The target is a DUF2383 domain-containing protein from Gammaproteobacteria.

Target sequence: MMQEQHMLMDERLVALNTVLGHCRELAELYGGDRMAVDAQSKALFDDCARAHDRFADELATEIRRQGDLPAEEDPERLGVERLVADVKSFFSPRREASLAETFAEIESRLDQALGAARAQVDAPMDQLLAQHQAAVRRHLDALKQIGDEQGAND

Starting minibinder sequence: SSRRRRMIRSLLRKLRRLLAALQREFEAVARHKNRRYRKERTKRIRSRIRQVERLLPRVAAAAQ

Folding the sequences together gives this model.
Amino acid sequence: MMQEQHMLMDERLVALNTVLGHCRELAELYGGDRMAVDAQSKALFDDCARAHDRFADELATEIRRQGDLPAEEDPERLGVERLVADVKSFFSPRREASLAETFAEIESRLDQALGAARAQVDAPMDQLLAQHQAAVRRHLDALKQIGDEQGAND
Amino acid sequence: SSRRRRMIRSLLRKLRRLLAALQREFEAVARHKNRRYRKERTKRIRSRIRQVERLLPRVAAAAQ
Repeated sequence: MMQEQHMLMDERLVALNTVLGHCRELAELYGGDRMAVDAQSKALFDDCARAHDRFADELATEIRRQGDLPAEEDPERLGVERLVADVKSFFSPRREASLAETFAEIESRLDQALGAARAQVDAPMDQLLAQHQAAVRRHLDALKQIGDEQGAND
Repeated sequence: SSRRRRMIRSLLRKLRRLLAALQREFEAVARHKNRRYRKERTKRIRSRIRQVERLLPRVAAAAQ
């Protein structure tokens, strides 16, 4: 009993904190003021940043409500990822498409992490994760459109 | 152009500043008492140092 509860909480908490980490990463990357991109792409990226930031706060609150501690972000890691994205964007002739491709890779990892976390939780938490997974899939569709439009216009 | 050159030089300065900060944080974390925390954090910091170091030559060349 104690060993099974300990293993379940460890696995569940690890899965939830993986989701939380990806959301914090995406909120940081989407929400940069470093991006000289068109207004439509910037509006989408800002909306995606807000969605991940709001969900990360909701998830962290729910983890605490269940008696656990949500993982803290490492500011140095996020600063590196932000600057790496800025450098890649600087050298890309297709800034919006390059950024969209990068964000889509991370959104896809988040989708997989959400699926794995949903297998570990019961109904109240599952519904919260499912809502955000639907948002992630909408983000992926919108990011794909940016890539397709950039290619077609050139 | 001069605007693009200023931008890449700014990125180079930011990369160098970030590398120095990561190295400082690596040293601070290496002295932490909790072994599991220390091991996990230094592994992550080292990975980020390598990322920055891989970008530096390209950015430095572009900034000349």

All structures and effects described here are computed predictions, not measurements, and real binding may differ.

Problem: The starting design is the first baseline. What happens when its helix 2 takes two aromatic swaps, V52→Y and L55→F?

Solution: The variant is predicted to bind worse. In the baseline, binder V52 rests against target V80, and binder L55 against target V84 and V87. The variant cannot be placed reliably on the target, so its contacts are unknown. The rings may be too bulky for this patch of valines, but neither can be blamed individually.

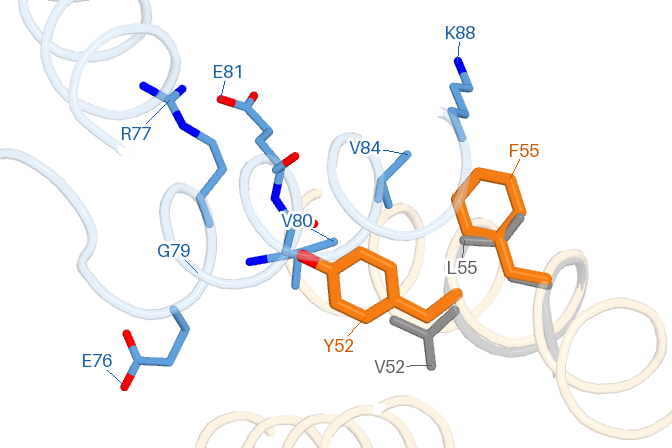
Binder swaps V52→Y and L55→F, with old side chains in gray, new ones in orange, and target residues including V80 and V84 in blue. These views use one predicted model apiece and draw its polar contacts as dashes; the text follows the consensus of the predictions, so the two can differ.

Problem: How does the binder fare with K14→L in helix 1?

Solution: This swap is predicted to diminish binding. Binder K14 lies against target L83, so leucine might seem a natural partner, yet the variant has no dependable bound arrangement. Lysine's charged tip may matter as well as its hydrocarbon stem.

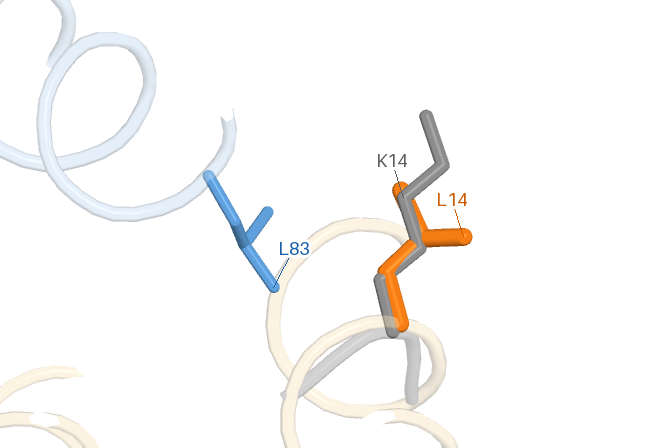
Binder swap K14→L beside target L83.

Problem: What does an aromatic residue do at the same binder position, K14→Y?

Solution: The variant is inferior by the score, and K14 stays. The binding mode is uncertain, leaving it unclear whether tyrosine takes over the contact with target L83. A ring with a neutral hydroxyl apparently cannot replace a flexible, positive side chain here.

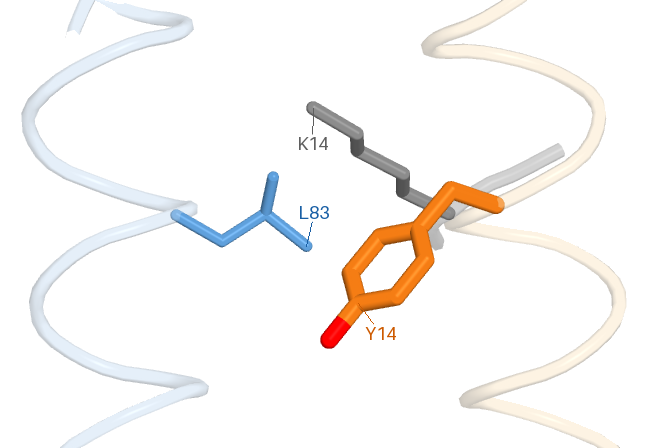
Binder swap K14→Y, shown with target L83.

Problem: What follows from replacing two binder arginines, with R4→L in helix 1 and R41→N in helix 2?

Solution: The predicted effect is negative. Binder R4 leans on target F90 and hydrogen bonds to its backbone, while binder R41 only grazes target D74. Leucine removes a positive charge near target R95, but its side chain cannot make that hydrogen bond. This loss is a plausible cause, though the swaps come together and the variant's placement is unreliable.

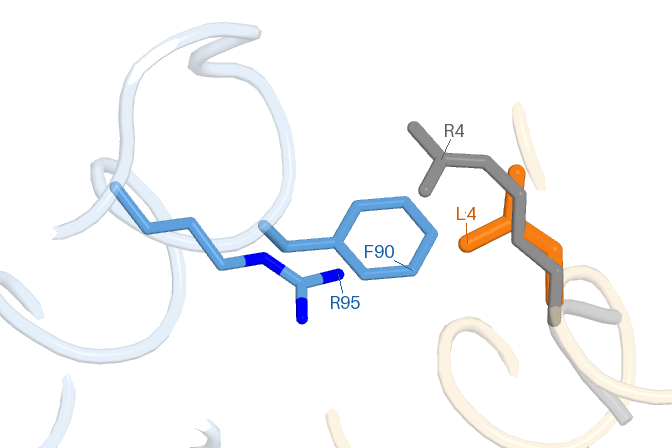
Binder swap R4→L with target F90 and R95.

Problem: How does the binder's helix 1 respond to K14→V together with L22→I?

Solution: The modelled interface deteriorates, and no trustworthy complex emerges. In the baseline, binder K14 touches target L83, and binder L22 brushes target E76 and V80. Losing the lysine may again be costly. Both new residues also branch close to the backbone, which helices tend to disfavor.

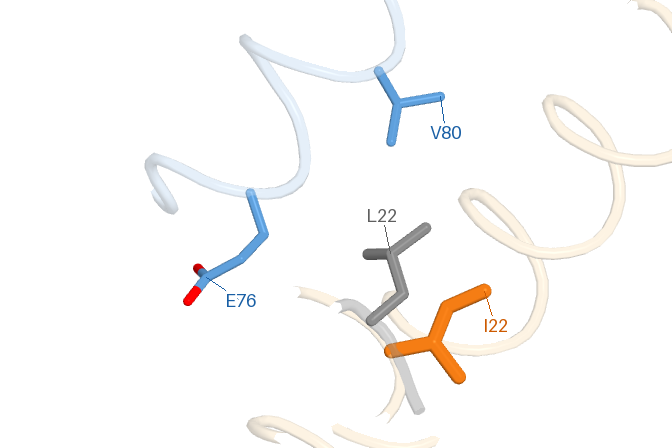
Binder swap L22→I near target E76 and V80.

Problem: What is the effect of enlarging a hydrophobic residue in the binder's helix 1, L15→F?

Solution: Binding is predicted to be worse. Binder L15 sits against target L83, whereas the phenylalanine variant finds no convincing position on the target. The rigid ring may fit poorly in the space that leucine fills.

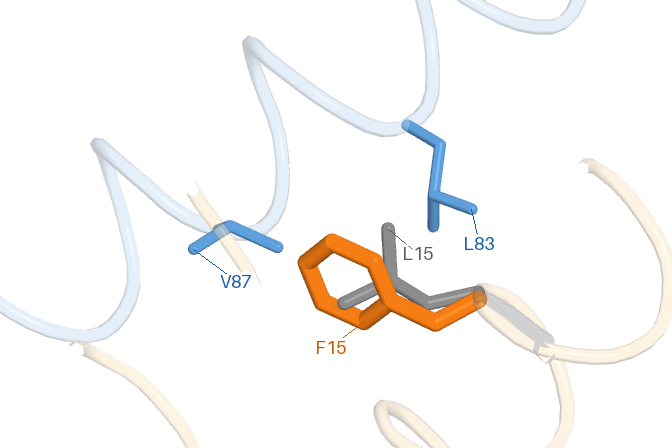
Binder swap L15→F with target L83 and V87.

Problem: What does the charge reversal R5→E do near the start of the binder's helix 1?

Solution: The variant is about level by the score, so the starting design remains the baseline. Neither arginine nor glutamate keeps a contact with the target here. Nearby, binder M7 gains a contact with target M35, without evident benefit.

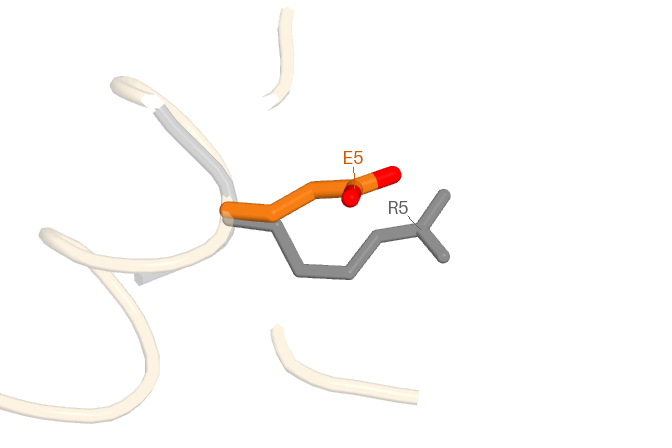
Binder swap R5→E, with no target residue close enough to draw.

Problem: What happens when M7→D puts a short, acidic side chain into the binder's helix 1?

Solution: The swap is predicted to boost binding greatly, and this variant becomes the baseline. Binder M7 rests on target F90. Aspartate preserves that contact, also touches target M35, and forms a salt bridge with target R95. The charge pair is the likely source of the gain, perhaps especially useful because target R95 also lies near the binder's positive R4.

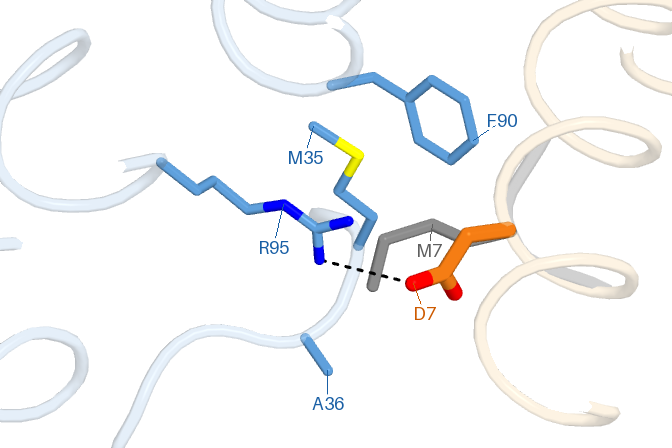
Binder swap M7→D among target M35, A36, F90 and R95.

Problem: With D7 in place, how does the binder handle L18→A in helix 1 and L55→Q in helix 2?

Solution: Predicted binding hardly changes, and neither swap is kept. Binder L18 covers target V80 and L83, while alanine scarcely reaches L83. Glutamine at binder position 55 holds on to target V87 but lets go of V84. Binder V52 picks up a contact with target V80, which may offset some of the lost packing.

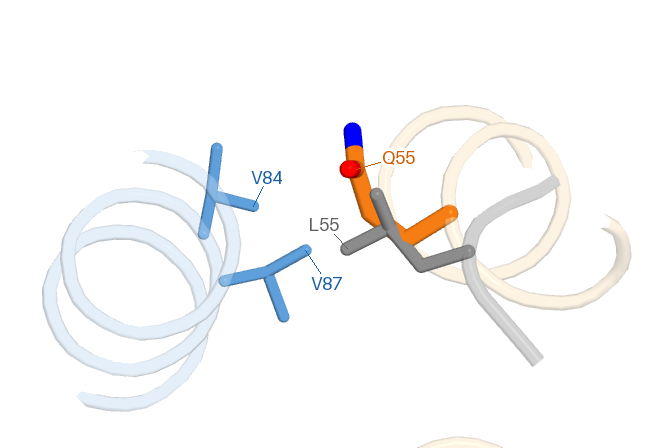
Binder swap L55→Q beside target V84 and V87.

Problem: What comes of a single swap at binder position 18, L18→M?

Solution: The modelled interface improves, and M18 joins the baseline. Like leucine, methionine contacts target V80 and L83, but it also reaches target G79. Binder V52 settles against target V80 as well. Glycine leaves a shallow hollow on a helix surface, which a longer, flexible hydrophobic chain may be well suited to fill.

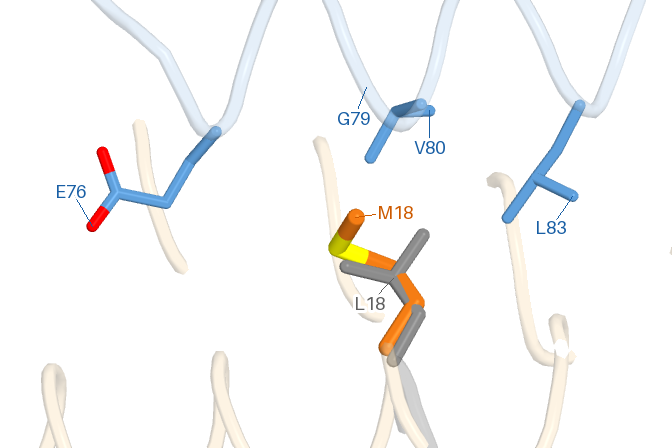
Binder swap L18→M with target E76, G79, V80 and L83.

Problem: What is the result of pairing the binder swaps E25→H in helix 1 and Q51→I in helix 2?

Solution: The variant is superior by the score, and both swaps are carried forward. Binder E25 holds a negative charge close to target E76, whereas histidine lies against that glutamate and hydrogen bonds to it. At binder position 51, isoleucine keeps glutamine's contact with target V80 while offering a wholly nonpolar surface. Binder R48 also trades its contact with target V80 for a salt bridge to E76. Less repulsion and a better hydrophobic match could both contribute, and their shares cannot be separated.

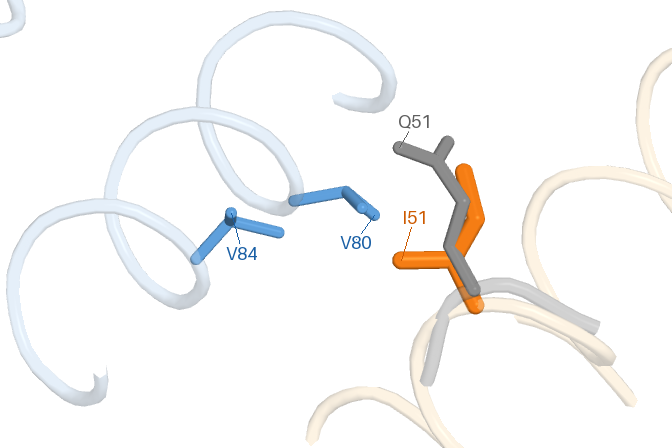
Binder swap Q51→I near target V80 and V84.

Problem: How does exchanging one positive residue for another, K14→R, affect the binder?

Solution: The predicted effect is neutral, so lysine stays. In the current baseline, binder K14 touches target L83 and forms a salt bridge with target D33. Arginine also touches L83 but pairs with target D86 instead. Given the earlier losses with uncharged residues, this suggests that positive charge matters more than which acidic partner it finds.

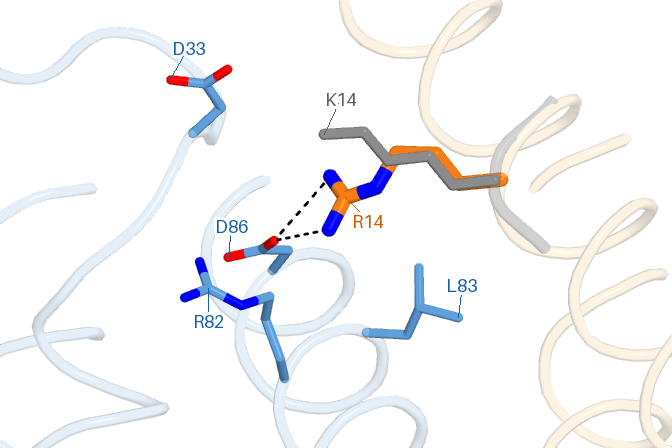
Binder swap K14→R with target D33, R82, L83 and D86.

Problem: What does adding a hydroxyl do late in the binder's helix 1, through A28→S?

Solution: The variant is predicted to bind about as well as the baseline and is not adopted. Neither alanine nor serine engages the target consistently, so the hydroxyl appears to have no partner there.

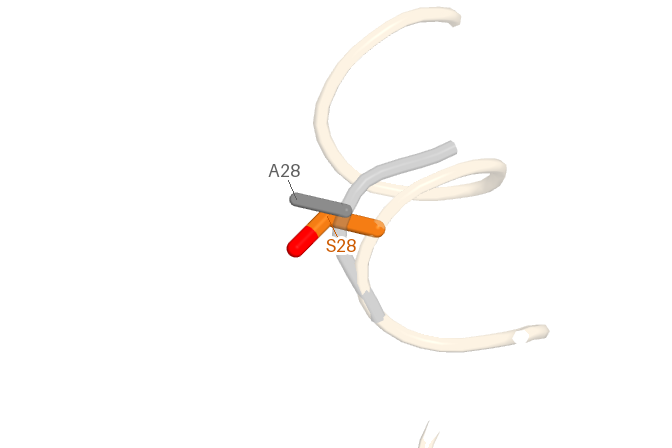
Binder swap A28→S, with no target residue within drawing range.

Problem: How do D7→M and M18→F perform together in the binder's helix 1?

Solution: The variant is predicted to bind far worse and is set aside. Methionine at binder position 7 touches target M35 and A36, losing both the salt bridge to R95 and the contact with F90. Binder F18 retains target G79, V80 and L83 and adds E76. Elsewhere, binder R48 gains target V80, but binder L11, K14 and V52 lose their packing against target F90, L83 and V80, respectively. The ring may wedge the surfaces apart, although this variant alone cannot distinguish that from the loss of the charge pair.

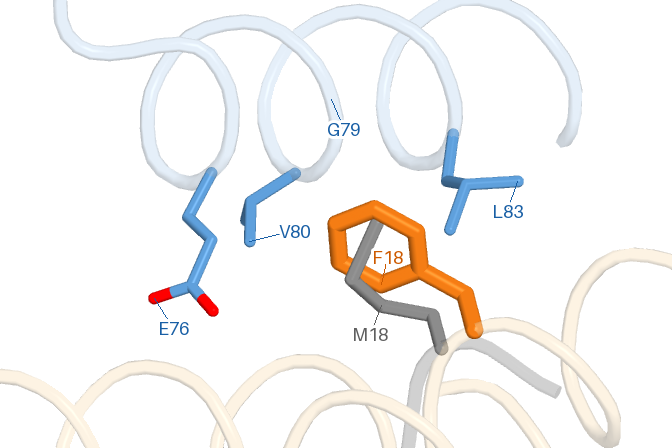
Binder swap M18→F among target E76, G79, V80 and L83.

Problem: What happens when R58→M removes a charge from the binder's helix 2?

Solution: The modelled interface holds steady, and the baseline keeps R58. Both side chains lie against target F91. That contact probably depends on a long chain meeting the aromatic ring, with little need for the charge.

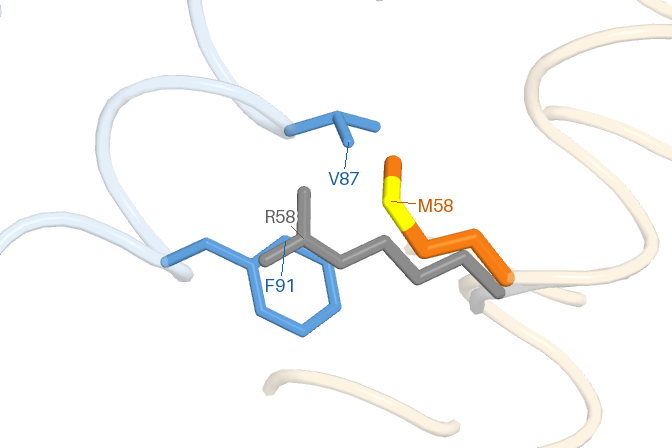
Binder swap R58→M beside target V87 and F91.

Problem: What is the effect of Y37→E, an acid in place of an aromatic residue in the binder's helix 2?

Solution: By the score, the two designs are roughly equal, and Y37 stays. Neither residue makes a lasting target contact, which probably explains why so large a chemical change matters so little.

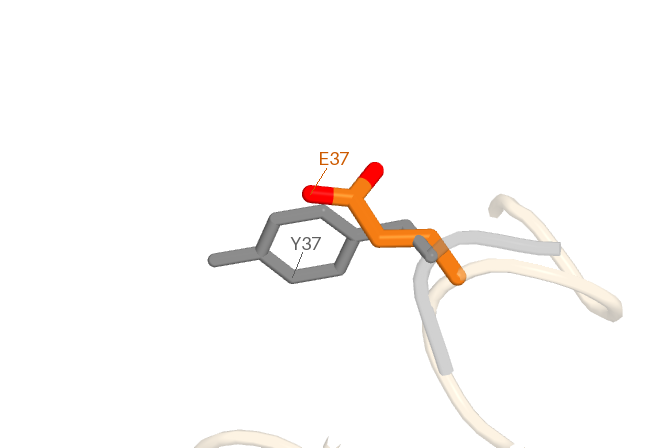
Binder swap Y37→E, with no target residue near enough to show.

Problem: How does the binder fare with D7→M alone, leaving M18 in place?

Solution: The swap is predicted to diminish binding, so D7 is retained. Methionine still touches target M35 and F90, but the salt bridge to target R95 disappears, pointing to charge as aspartate's advantage. The decline is smaller than when M18→F accompanies this swap, suggesting that phenylalanine adds its own penalty in that pair.

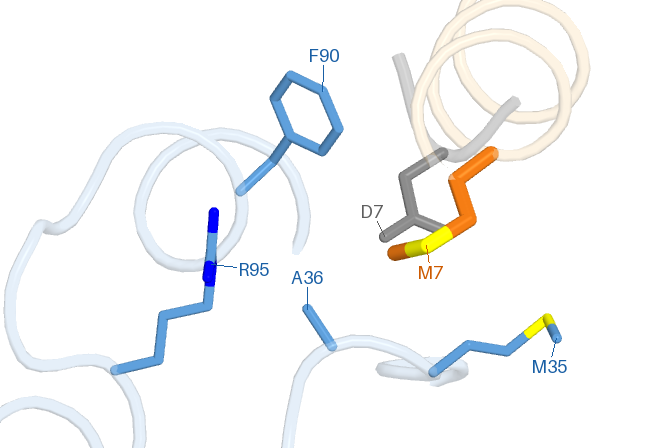
Binder swap D7→M with target M35, A36, F90 and R95.

Problem: What does the shorter, uncharged side chain of R41→T do in the binder's helix 2?

Solution: Expected binding is essentially unchanged, and the baseline stands. Binder R41 has no persistent contact with the target in this design, and threonine creates none.

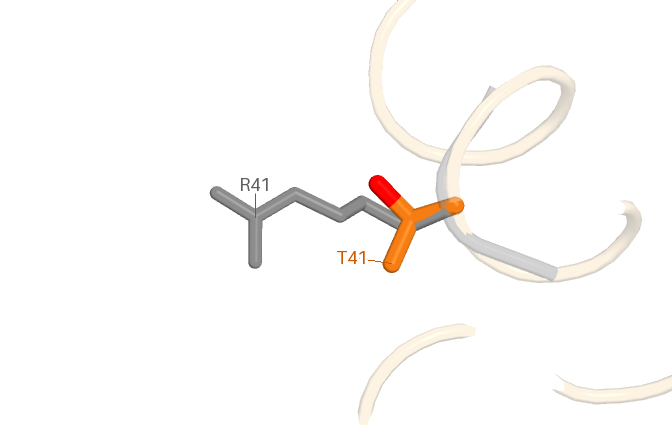
Binder swap R41→T, with no target residue close enough to appear.

Problem: What results from two binder swaps of lysine to arginine, K14→R in helix 1 and K39→R in helix 2?

Solution: The variant is comparable by the score, and neither swap is kept. Binder R14 again stays against target L83 and shifts the salt bridge from target D33 to D86, this time also approaching the positive target R82. Binder position 39 has no regular target contact with either residue. One charge pair seems simply to substitute for another.

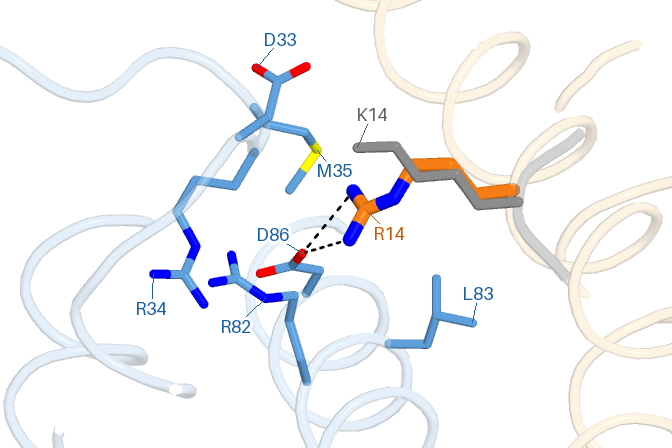
Binder swap K14→R with target residues including D33, R82, L83 and D86.

The best design overall carries M7→D, L18→M, E25→H and Q51→I. It is predicted to bind far better than the starting design, and its interface is modelled with confidence.

Final minibinder sequence: SSRRRRDIRSLLRKLRRMLAALQRHFEAVARHKNRRYRKERTKRIRSRIRIVERLLPRVAAAAQ

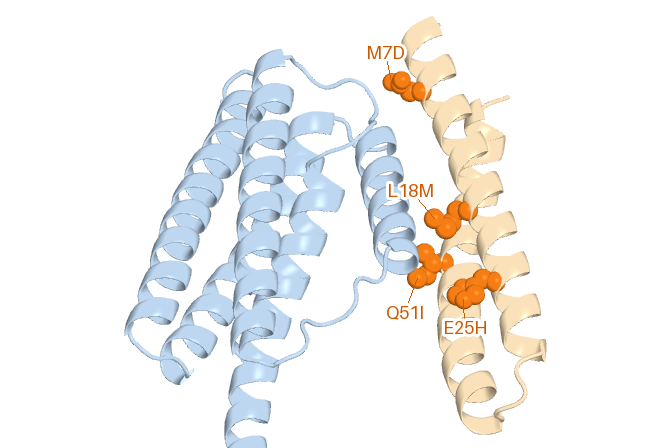
The whole final complex, with the target in pale blue, the binder in pale orange, and side chains that differ from the start as orange spheres.

The predictions favor a binder that covers the target's hydrophobic stretch of V80, L83, V84, V87, F90 and F91 with two helices. Binder I8, L11, L15 and M18 supply nonpolar surface from helix 1, and I51, V52, L55, V59 and A62 do so from helix 2. At binder position 18, flexible methionine does best among the residues tried, apparently by reaching over target G79. Binder position 58 accepts either arginine or methionine against target F91.

Around this core, the predictions favor complementary charges and hydrogen bonds. The clearest case is aspartate at binder position 7, facing target R95. Binder position 14 suits lysine or arginine, within reach of target D33 or D86. Binder R48 pairs with target D74 and E76, and binder H25 hydrogen bonds to E76, though the benefit of H25 is seen only together with I51. Binder R4 also appears worth keeping for its hydrogen bond to the backbone of target F90.

The predictions discourage removing the charge at binder position 7 or 14, or placing an aromatic ring at 15. Rings at binder positions 18, 52 and 55 also look unfavorable, although each is tested only alongside another swap. The swaps tried at binder positions 5, 28, 37, 39 and 41, which lack firm target contacts, offer no predicted gain.